# Minibinder edits on an E2 ubiquitin-conjugating enzyme

A glutamine stands out on this surface: a polar side chain on a helix, with a leucine and a valine close by in the sequence. A binder that settles here has to satisfy the glutamine's polar group and cover the greasy residues around it. The target is an E2 ubiquitin-conjugating enzyme from flowering plants (Mesangiospermae), one of the enzymes that carry ubiquitin on its way to other proteins.

Target sequence: MISSAATSHKVLSKIASGRLQKELVEWQVNPPSGFKHKVTDNLQSWIIEVVGAAGTLYANETYQLQVDFPEHYPMEAPQVIFLPAAPLHPHIYSNGHICLDILYDSWSPAMTVSSICVSIVSMLSSSTRKQRPADNDRYVRKCKNGRSPKETRWWFHDDKV

The glutamine is Gln21. Its helix also presents Leu24, Val25 and Gln28, and the loops beside it add Val11, Leu12 and the stretch from Val39 to Gln44.

The binder is a 63-residue minibinder with one helix followed by three strands. The strands and the loop after the first strand make the contacts.

Starting design: GKRERAERLARRIRRRLRRAGLPHRVNVIRAPVESDDEDDDDYYVLLVYVDPNGRKVAEIIHV

The two are predicted to dock like this:
């Protein structure tokens, strides 16, 4: 499930490639504070290092995001998940899945990787507790029992799990 | 193919920036296209360096 589906079947449209090249250049010169793009050899998949904001429960903690771009980015949202170990947060599942509306129904083509990153840190920074979602174990088990994380409706276009 | 051309260009750029004493990073980046063969993909050179005035510059060079 995980490795065979992730990389070999996706392509980038000319629009997506041009947009990502511009964003990549901007990230080299002026990345958002607290974030670092870790260069990979694939324009379609980014790894971003995230440092929790000072004065929050996540201060001085470092996490990694994997961002996978669809063929028609930015008309469709990218897939964004935390790589292990994902931060403890009421909207972040232990498998790295992120419950944040801009990744789904609230996505706008005007958004950028930078704006996604800022929104994620804002979500982390607003928490008063380090904990998993109440349904974490049930959710993660459901993903293992025959549903692909990428095929579940909750993270592509439906927040009503 | 395209990958080898990009790698050769990257090596040439690194050599020139090294001789100029400019801090730099040069990477070859793949953009997948409609093909099973990676040799058909587009390849770019990502160039990042600090110019003589101390400014950070980034550029993508198409191969």
């Amino acid at each position: 499930m995980i490795s065979s589906a992730a990389t070999s079947h996706k392509v980038l449209s000319k629009i997506a490639s041009g947009r990502l090249q511009k964003e990549l250049v901007e990230w080299q010169v002026n990345p958002p504070s607290g974030f670092k793009h870790k260069v990979t050899d694939n324009l379609q998949s980014w790894i971003i290092e995230v440092v929790g904001a000072a004065g929050t429960l996540y201060a001085n903690e470092t996490y990694q995001l994997q961002v996978d771009f669809p063929e028609h980015y930015p008309m469709e949202a990218p897939q964004v998940i935390f790589l292990p170990a994902a931060p403890l947060h009421p909207h972040i599942y232990s498998n790295g899945h992120i419950c944040l509306d801009i990744l789904y129904d609230s996505w706008s083509p005007a958004m950028t990787v930078s704006s996604i990153c800022v929104s994620i840190v804002s979500m982390l920074s607003s928490s008063t507790r380090k904990q998993r979602p109440a349904d974490n174990d049930r959710y993660v088990r459901k993903c293992k029992n025959g549903r692909s994380p990428k095929e579940t409706r909750w993270w592509f276009h439906d927040d009503k799990v | 193919g395209k990958r080898e051309r990009a790698e050769r260009l990257a090596r040439r750029i690194r050599r020139r920036l090294r001789r100029a004493g400019l801090p730099h990073r040069v990477n070859v980046i793949r953009a997948p296209v409609e093909s099973d063969d990676e040799d058909d993909d587009d390849y770019y050179v990502l160039l990042v360096y600090v110019d003589p005035n101390g400014r950070k510059v980034a550029e993508i060079i198409h191969v």

At the start, the binder's Tyr44 hydrogen-bonds to target Ser17 and Gln21, while its Leu46, Ala58 and Ile60 cover the nonpolar part of the helix. Arg30 pairs backbone to backbone with target Asp41 and Leu43. Structures and outcomes alike are computed, not measured: each effect comes from comparing how a structure prediction model rates the interfaces. Each step is compared with the reference, meaning the best design so far.

## Ser35Pro/Lys56Ile

For this binder, Ser35Pro/Lys56Ile is predicted to help binding, and both swaps enter the reference. Ser35, in the loop after strand 1, has no steady contact with the target, whereas Pro35 rests against target Val11. Lys56, on strand 3, hydrogen-bonds to the backbone of target Gln28; Ile56 gives that up for a light touch on Gln28 and Val29. Added nonpolar surface may be what pays, but the swaps come together and neither can be credited alone.

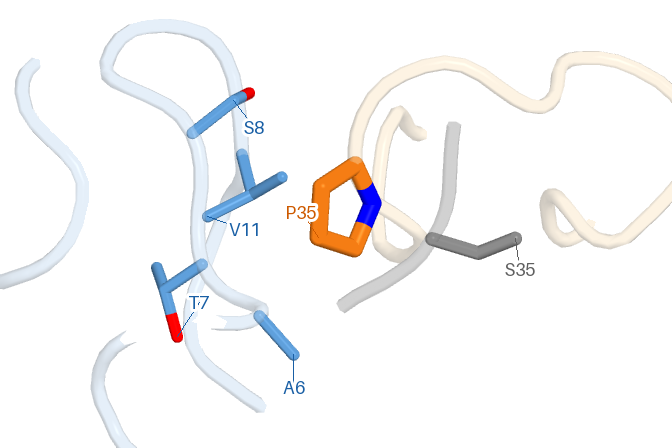
Close-up of Ser35Pro, with the old side chain in gray, the new one in orange and target residues Ala6, Thr7, Ser8 and Val11 in blue. These views use one predicted model apiece and draw its polar contacts as dashes; some don't hold up in repeat predictions, and the text doesn't count them.

## Asn27Arg

Against the target, the Asn27Arg variant is predicted to be a far worse binder than the reference, which stays as it is. Asn27 lies on strand 1 and sits against target Val39. With arginine there, the model no longer places the binder with any confidence. A long, charged side chain is probably a poor partner for a valine.

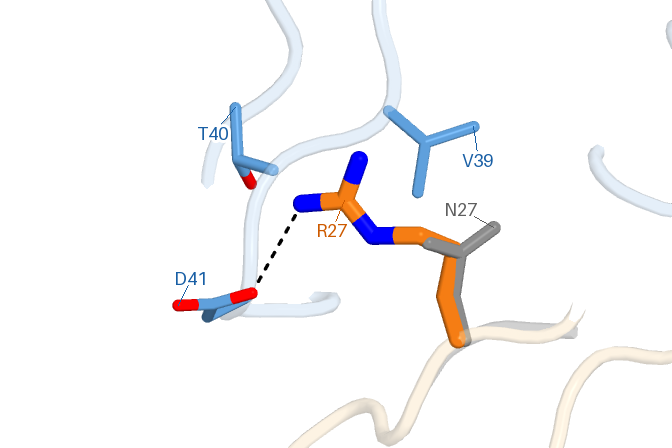
Close-up of Asn27Arg beside target residues Val39, Thr40 and Asp41.

## Leu9Ile

If the binder undergoes Leu9Ile, its complex with the target is predicted to form more readily, so Ile9 joins the reference. Residue 9 is in the binder's helix and has no steady contact with the target before or after the swap. The contacts therefore don't explain the gain. Both side chains are nonpolar and equal in size, so any effect is presumably indirect, through the binder's own fold.

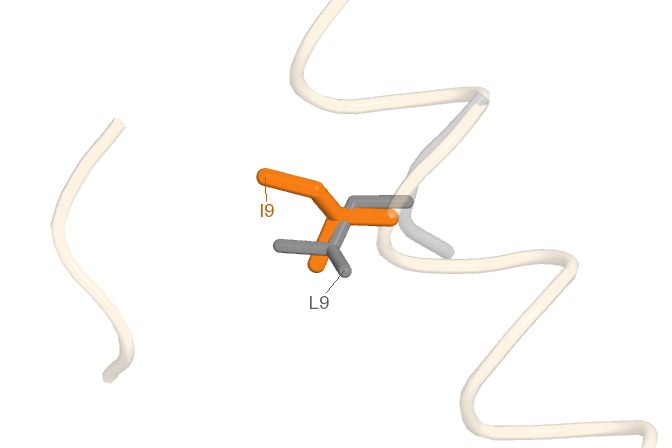
Close-up of Leu9Ile, where no target residue is close enough to be drawn.

## Ile29Leu

Note on Ile29Leu: predicted binding goes down, and steeply, so Ile29 stays. On strand 1, Ile29 presses against target Leu43; Leu29 leans on target Asp41 instead. The binder's Pro32 loses its backbone hydrogen bond with target Leu12 and its contact with Gln44, and Tyr44 loses its hydrogen bond to Gln21. New contacts from Tyr44 to Leu43 and from Ile60 to Leu24 don't make up for this. As the two side chains match in size and polarity, their different branching is the likely cause.

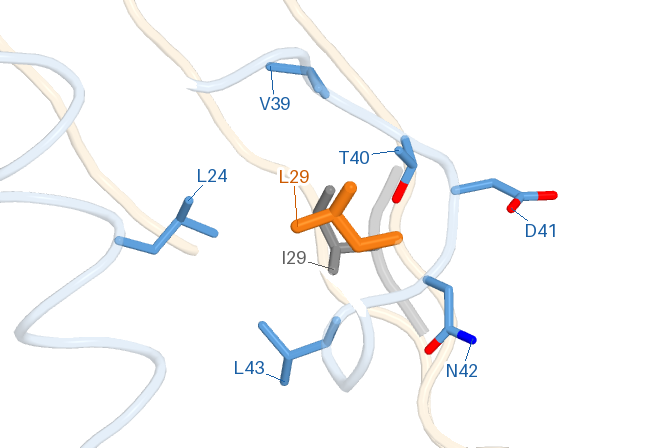
Close-up of Ile29Leu with target residues Leu24, Val39, Thr40, Asp41, Asn42 and Leu43.

## Arg30Gln

In the Arg30Gln variant, the binder's modelled hold on the target is much weaker, and the swap is dropped. Arg30, on strand 1, forms backbone-to-backbone hydrogen bonds with target Asp41 and Leu43. With Gln30, the predicted placement can't be trusted. Glutamine has a backbone too, so the listed contacts don't explain the loss; giving up a positive charge close to Asp41 may contribute.

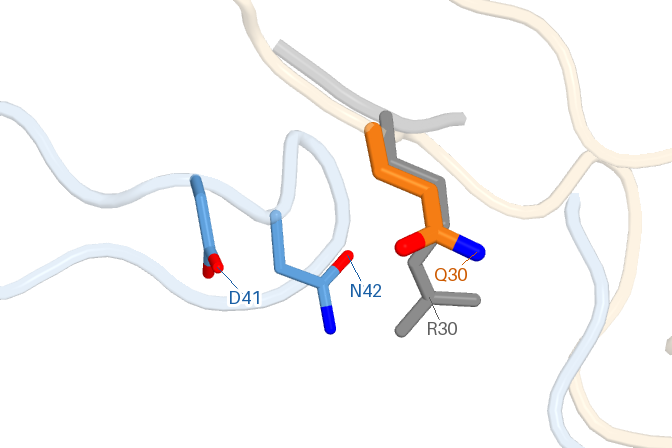
Close-up of Arg30Gln, the variant laid onto the earlier design's pose, with target residues Asp41 and Asn42.

## Leu46Ala

With Leu46Ala introduced, the predicted affinity of the binder for the target falls sharply, and the reference keeps Leu46. This strand 2 residue reaches target Leu24, Gln28 and Val39, joining the helix to the neighboring loop. Alanine leaves the model without a dependable arrangement. The likely reason is size: alanine is too small to cover the same nonpolar surface.

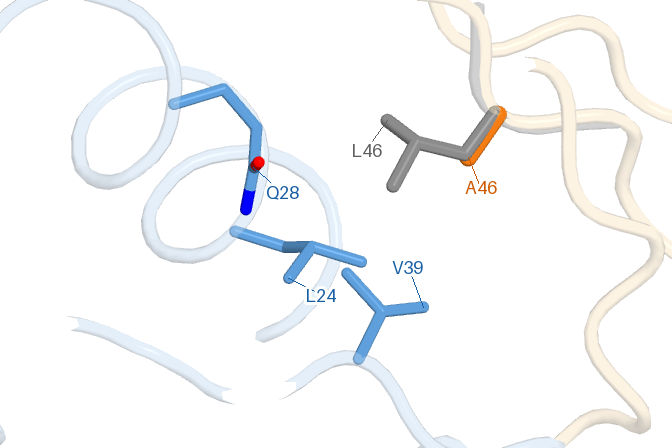
Close-up of Leu46Ala, the variant laid onto the earlier design's pose, with target residues Leu24, Gln28 and Val39.

## Val28Arg

For this binder, Val28Arg is expected to hinder binding badly, so it is not kept. Val28, on strand 1, only grazes target Asp41, and Arg28 yields no reliable placement. An arginine near an aspartate might look promising on charge alone, yet the prediction goes the other way. So slight a contact can't account for the drop; a charged group may instead disturb the binder itself.

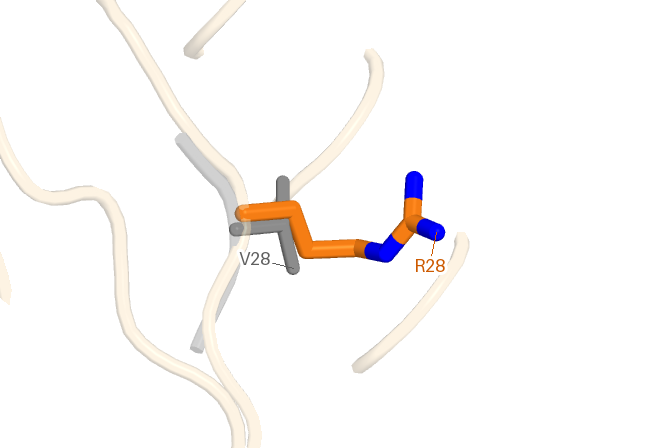
Close-up of Val28Arg, the variant laid onto the earlier design's pose, where no target residue is close enough to be drawn.

## Asp36Gln/Tyr44Arg

Against the target, the Asp36Gln/Tyr44Arg variant is predicted to be a far worse binder than the reference, and neither swap is kept. Asp36, in the loop after strand 1, has no steady contact with the target. Tyr44, on strand 2, lies against target Gln21 and hydrogen-bonds to it. With both changed, the model finds no pose it trusts. Losing the tyrosine's contacts may matter more, but this pair can't separate the two effects.

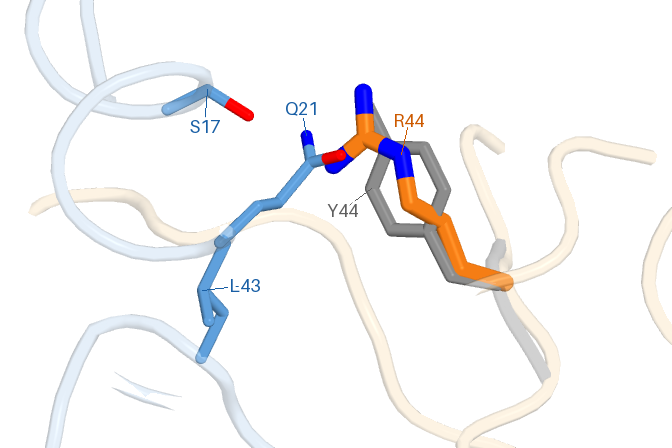
Close-up of Tyr44Arg, the variant laid onto the earlier design's pose, with target residues Ser17, Gln21 and Leu43.

## Arg25Lys

If the binder undergoes Arg25Lys, its complex with the target is predicted to form far less readily, so Arg25 remains. Arg25, at the start of strand 1, hydrogen-bonds to target Gln28. Lys25 makes no steady contact, although the binder's Val33 gains one with Leu12. Both side chains are positively charged, so charge alone evidently doesn't do the job; the lost hydrogen bond is the plausible cause.

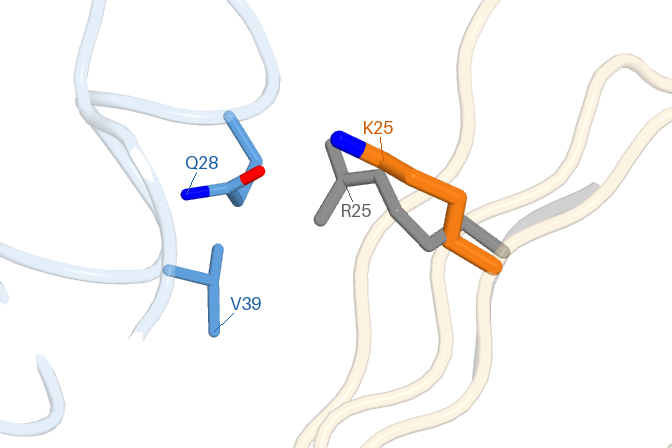
Close-up of Arg25Lys with target residues Gln28 and Val39.

## Glu59Phe

Note on Glu59Phe: predicted binding goes down by a wide margin, and the reference is unchanged. Glu59, on strand 3, has only marginal contact with target Val25. A phenylalanine might be expected to suit a valine better, but the model can't place this variant with confidence. The contacts don't say why; a bulky aromatic ring may simply not fit here.

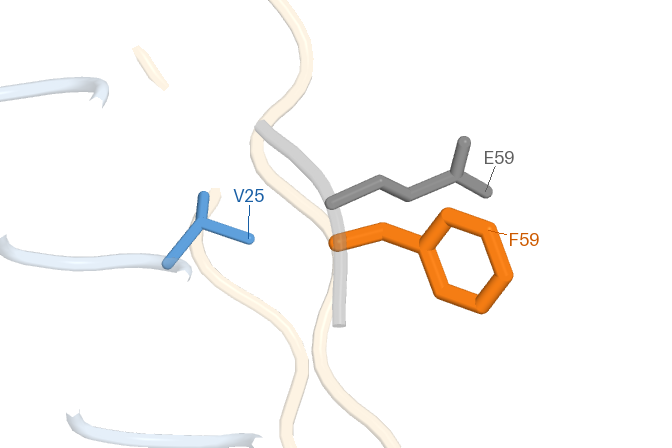
Close-up of Glu59Phe beside target residue Val25.

## Tyr44Ile

In the Tyr44Ile variant, the binder's modelled hold on the target is stronger, and Ile44 enters the reference. The swap gives up the tyrosine's hydrogen bond to target Gln21 but still covers that residue. Elsewhere, the binder's Ile29 gains Val39 and Asn42, and Val33 gains Lys14, while Pro32 loses Gln44. The wider set of contacts probably outweighs the lost hydrogen bond.

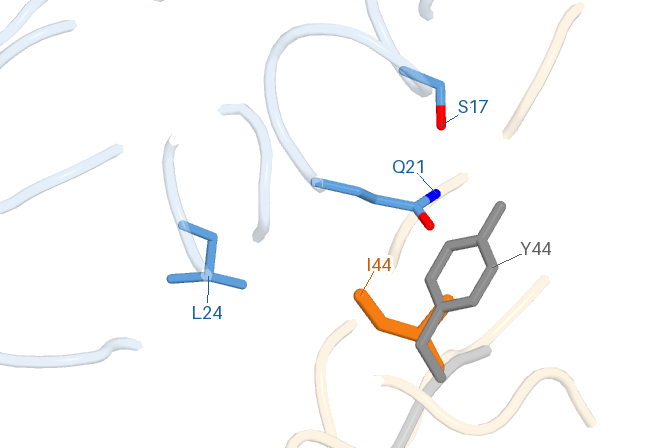
Close-up of Tyr44Ile with target residues Ser17, Gln21 and Leu24.

## Val48Phe

With Val48Phe introduced, the predicted affinity of the binder for the target falls, and Val48 stays. On strand 2, Val48 sits snugly against target Gln28, while the larger Phe48 hardly meets it. The binder's Ala58, on strand 3, also loses its contact with Val25. Phenylalanine is probably too big for this spot.

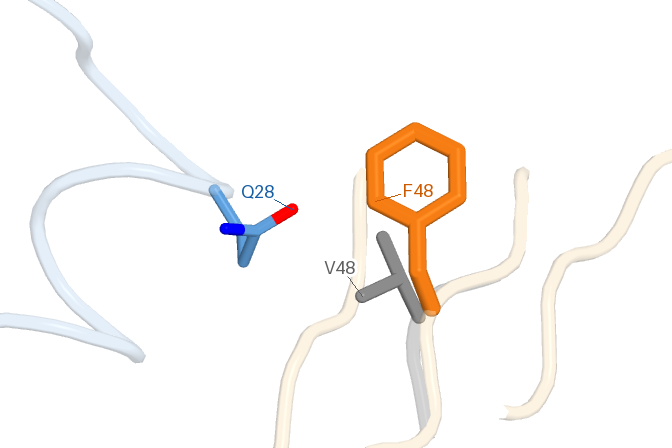
Close-up of Val48Phe beside target residue Gln28.

## Ile60Ser

For this binder, Ile60Ser is predicted to hinder binding severely, so the swap is not adopted. Ile60, on strand 3, covers both target Gln21 and Val25. With Ser60, no trustworthy pose emerges. Serine is small and polar, and likely offers Val25 too little nonpolar surface.

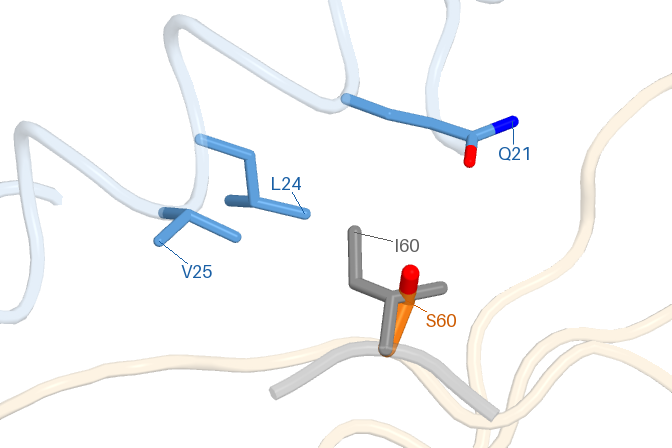
Close-up of Ile60Ser, the variant laid onto the earlier design's pose, with target residues Gln21, Leu24 and Val25.

## Ile60Thr

Against the target, the Ile60Thr variant is predicted to be a worse binder than the reference, which keeps Ile60. Thr60 hydrogen-bonds to target Gln21 but loses Val25. Around it, the binder's Pro32 gains Gln44 and Val33 loses Lys14. The drop is smaller than with serine, perhaps because threonine keeps a little more nonpolar surface. One hydrogen bond doesn't seem to replace the isoleucine's cover.

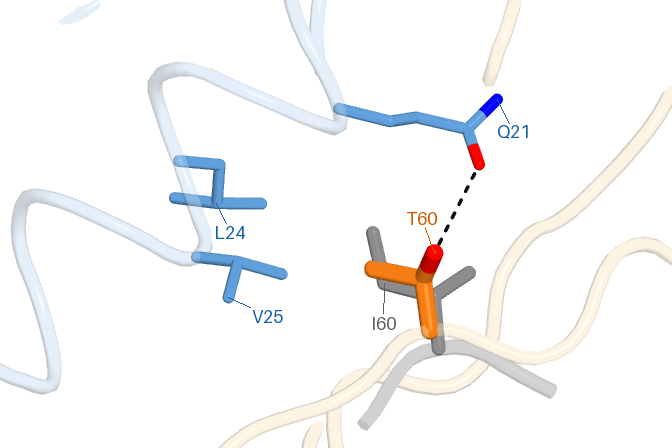
Close-up of Ile60Thr with target residues Gln21, Leu24 and Val25.

## Ile44Ser

If the binder undergoes Ile44Ser, its complex with the target is predicted to form less readily, so Ile44 holds its place. Ser44 makes only faint contact with target Gln21. The binder's Ile29 loses Val39 and Asn42, and Val33 loses Lys14, though Pro32 regains Gln44. Serine is probably too small and polar to do the isoleucine's work.

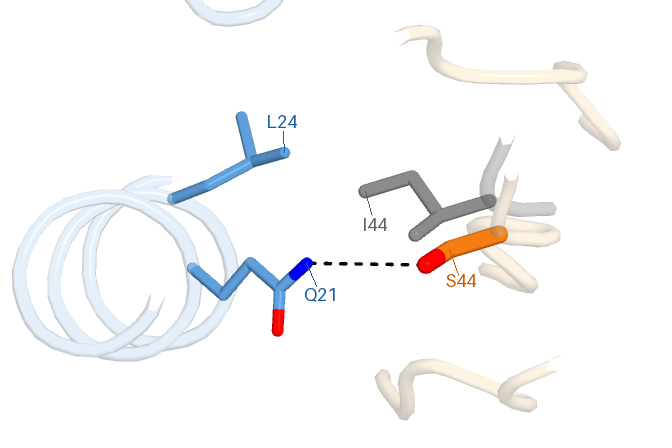
Close-up of Ile44Ser with target residues Gln21 and Leu24.

## Pro32Ala

Note on Pro32Ala: predicted binding goes down heavily, and Pro32 is retained. In the loop after strand 1, Pro32 lies against target Val11 and shares a backbone-to-backbone hydrogen bond with Leu12. The alanine variant has no pose the model stands behind. Alanine could still offer its backbone, so the smaller nonpolar surface facing Val11 is the likelier weakness.

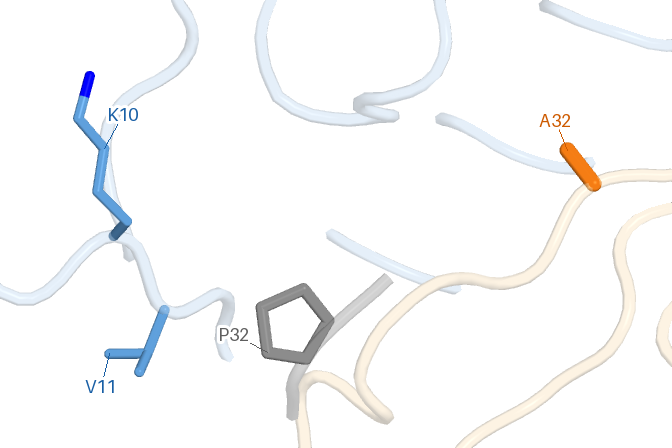
Close-up of Pro32Ala, the variant laid onto the earlier design's pose, with target residues Lys10 and Val11.

## Ala58Leu

In the Ala58Leu variant, the binder's modelled hold on the target is much weaker, and Ala58 stays. Leu58, on strand 3, still meets target Val25 and Gln28, just as alanine does. The losses are among its neighbors: Val48 loses Gln28, Ile56 loses Val29 and Ile60 loses Gln21, against a single gain from Pro32 to Gln44. The extra bulk probably pushes the surrounding contacts away.

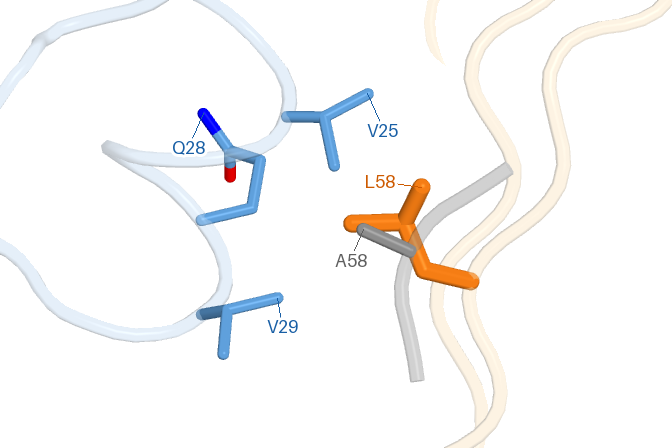
Close-up of Ala58Leu with target residues Val25, Gln28 and Val29.

## Arg3Pro

With Arg3Pro introduced, the predicted affinity of the binder for the target holds roughly steady, and the reference keeps Arg3. Residue 3, near the start of the binder's helix, has no steady contact with the target either way. Elsewhere, Pro32 gains Gln44 and Val33 loses Lys14. A position this detached from the interface would be expected to matter little.

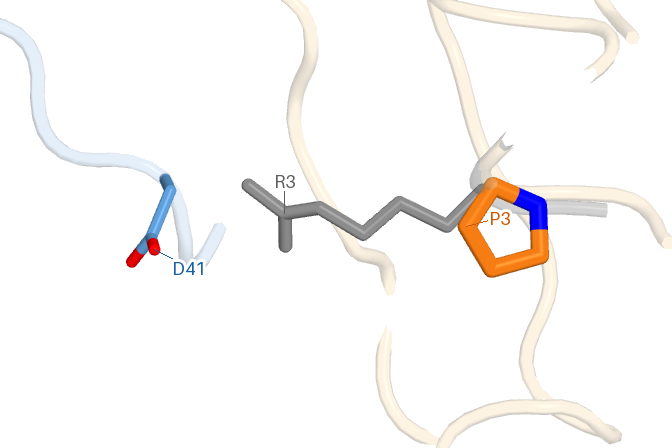
Close-up of Arg3Pro beside target residue Asp41.

## Glu34Lys

For this binder, Glu34Lys is predicted to be more or less binding-neutral, so Glu34 stays. In the loop after strand 1, Glu34 lies against target Val11, bonds backbone to backbone with Leu12, and has its negative charge near that of Glu71. Lys34 keeps the first two contacts and turns the third into a salt bridge. That should help on charge grounds, yet the prediction shows no clear gain; perhaps the charge pair counts for little here.

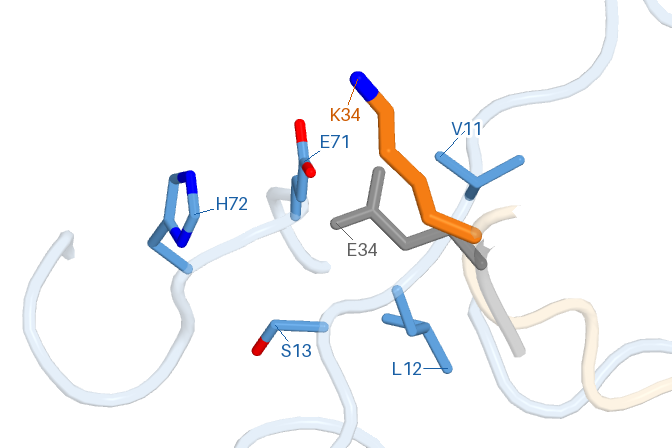
Close-up of Glu34Lys with target residues Val11, Leu12, Ser13, Glu71 and His72.

## The resulting design

The best design carries Ser35Pro, Lys56Ile, Leu9Ile and Tyr44Ile, and is predicted to bind far better than the starting one.

Final design: GKRERAERIARRIRRRLRRAGLPHRVNVIRAPVEPDDEDDDDYIVLLVYVDPNGRIVAEIIHV

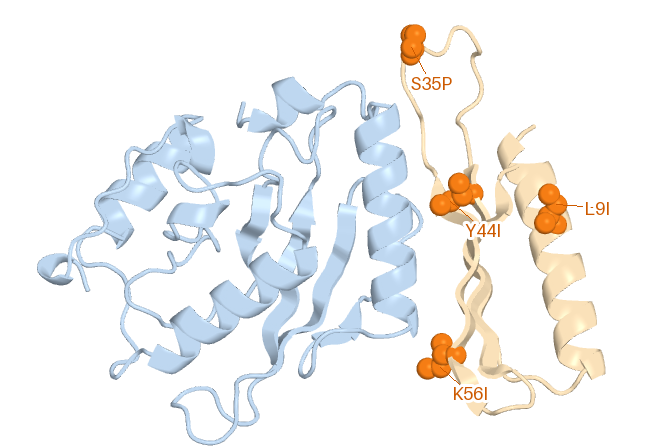
The whole final complex, with the target in pale blue, the binder in pale orange and the side chains that differ from the start as orange spheres.

## What this target wants from a binder

The predictions favor a nonpolar patch over the target's helix, with each side chain sized to its place. Positions 44 and 60 call for isoleucine around Gln21: serine is worse at both, and threonine is worse at 60. Position 46 needs leucine's reach, while 48 and 58 favor the smaller valine and alanine over phenylalanine and leucine.

Along strand 1, the predictions favor Arg25 for its hydrogen bond to Gln28, Asn27 beside Val39, and Ile29 against Leu43. Arg30 is also favored, though its contacts don't fully show why. In the loop that follows, Pro32 suits Val11 and Leu12, and position 34 tolerates either charge.

Pro35 and Ile56 are favored only as a pair, and Ile9 helps for reasons the contacts don't reveal. The main things to avoid are arginine at 27 or 28, bulky side chains at 48, 58 or 59, and small polar ones at 44 or 60. Arginine at 44 also looks risky, though it was tried only together with Asp36Gln.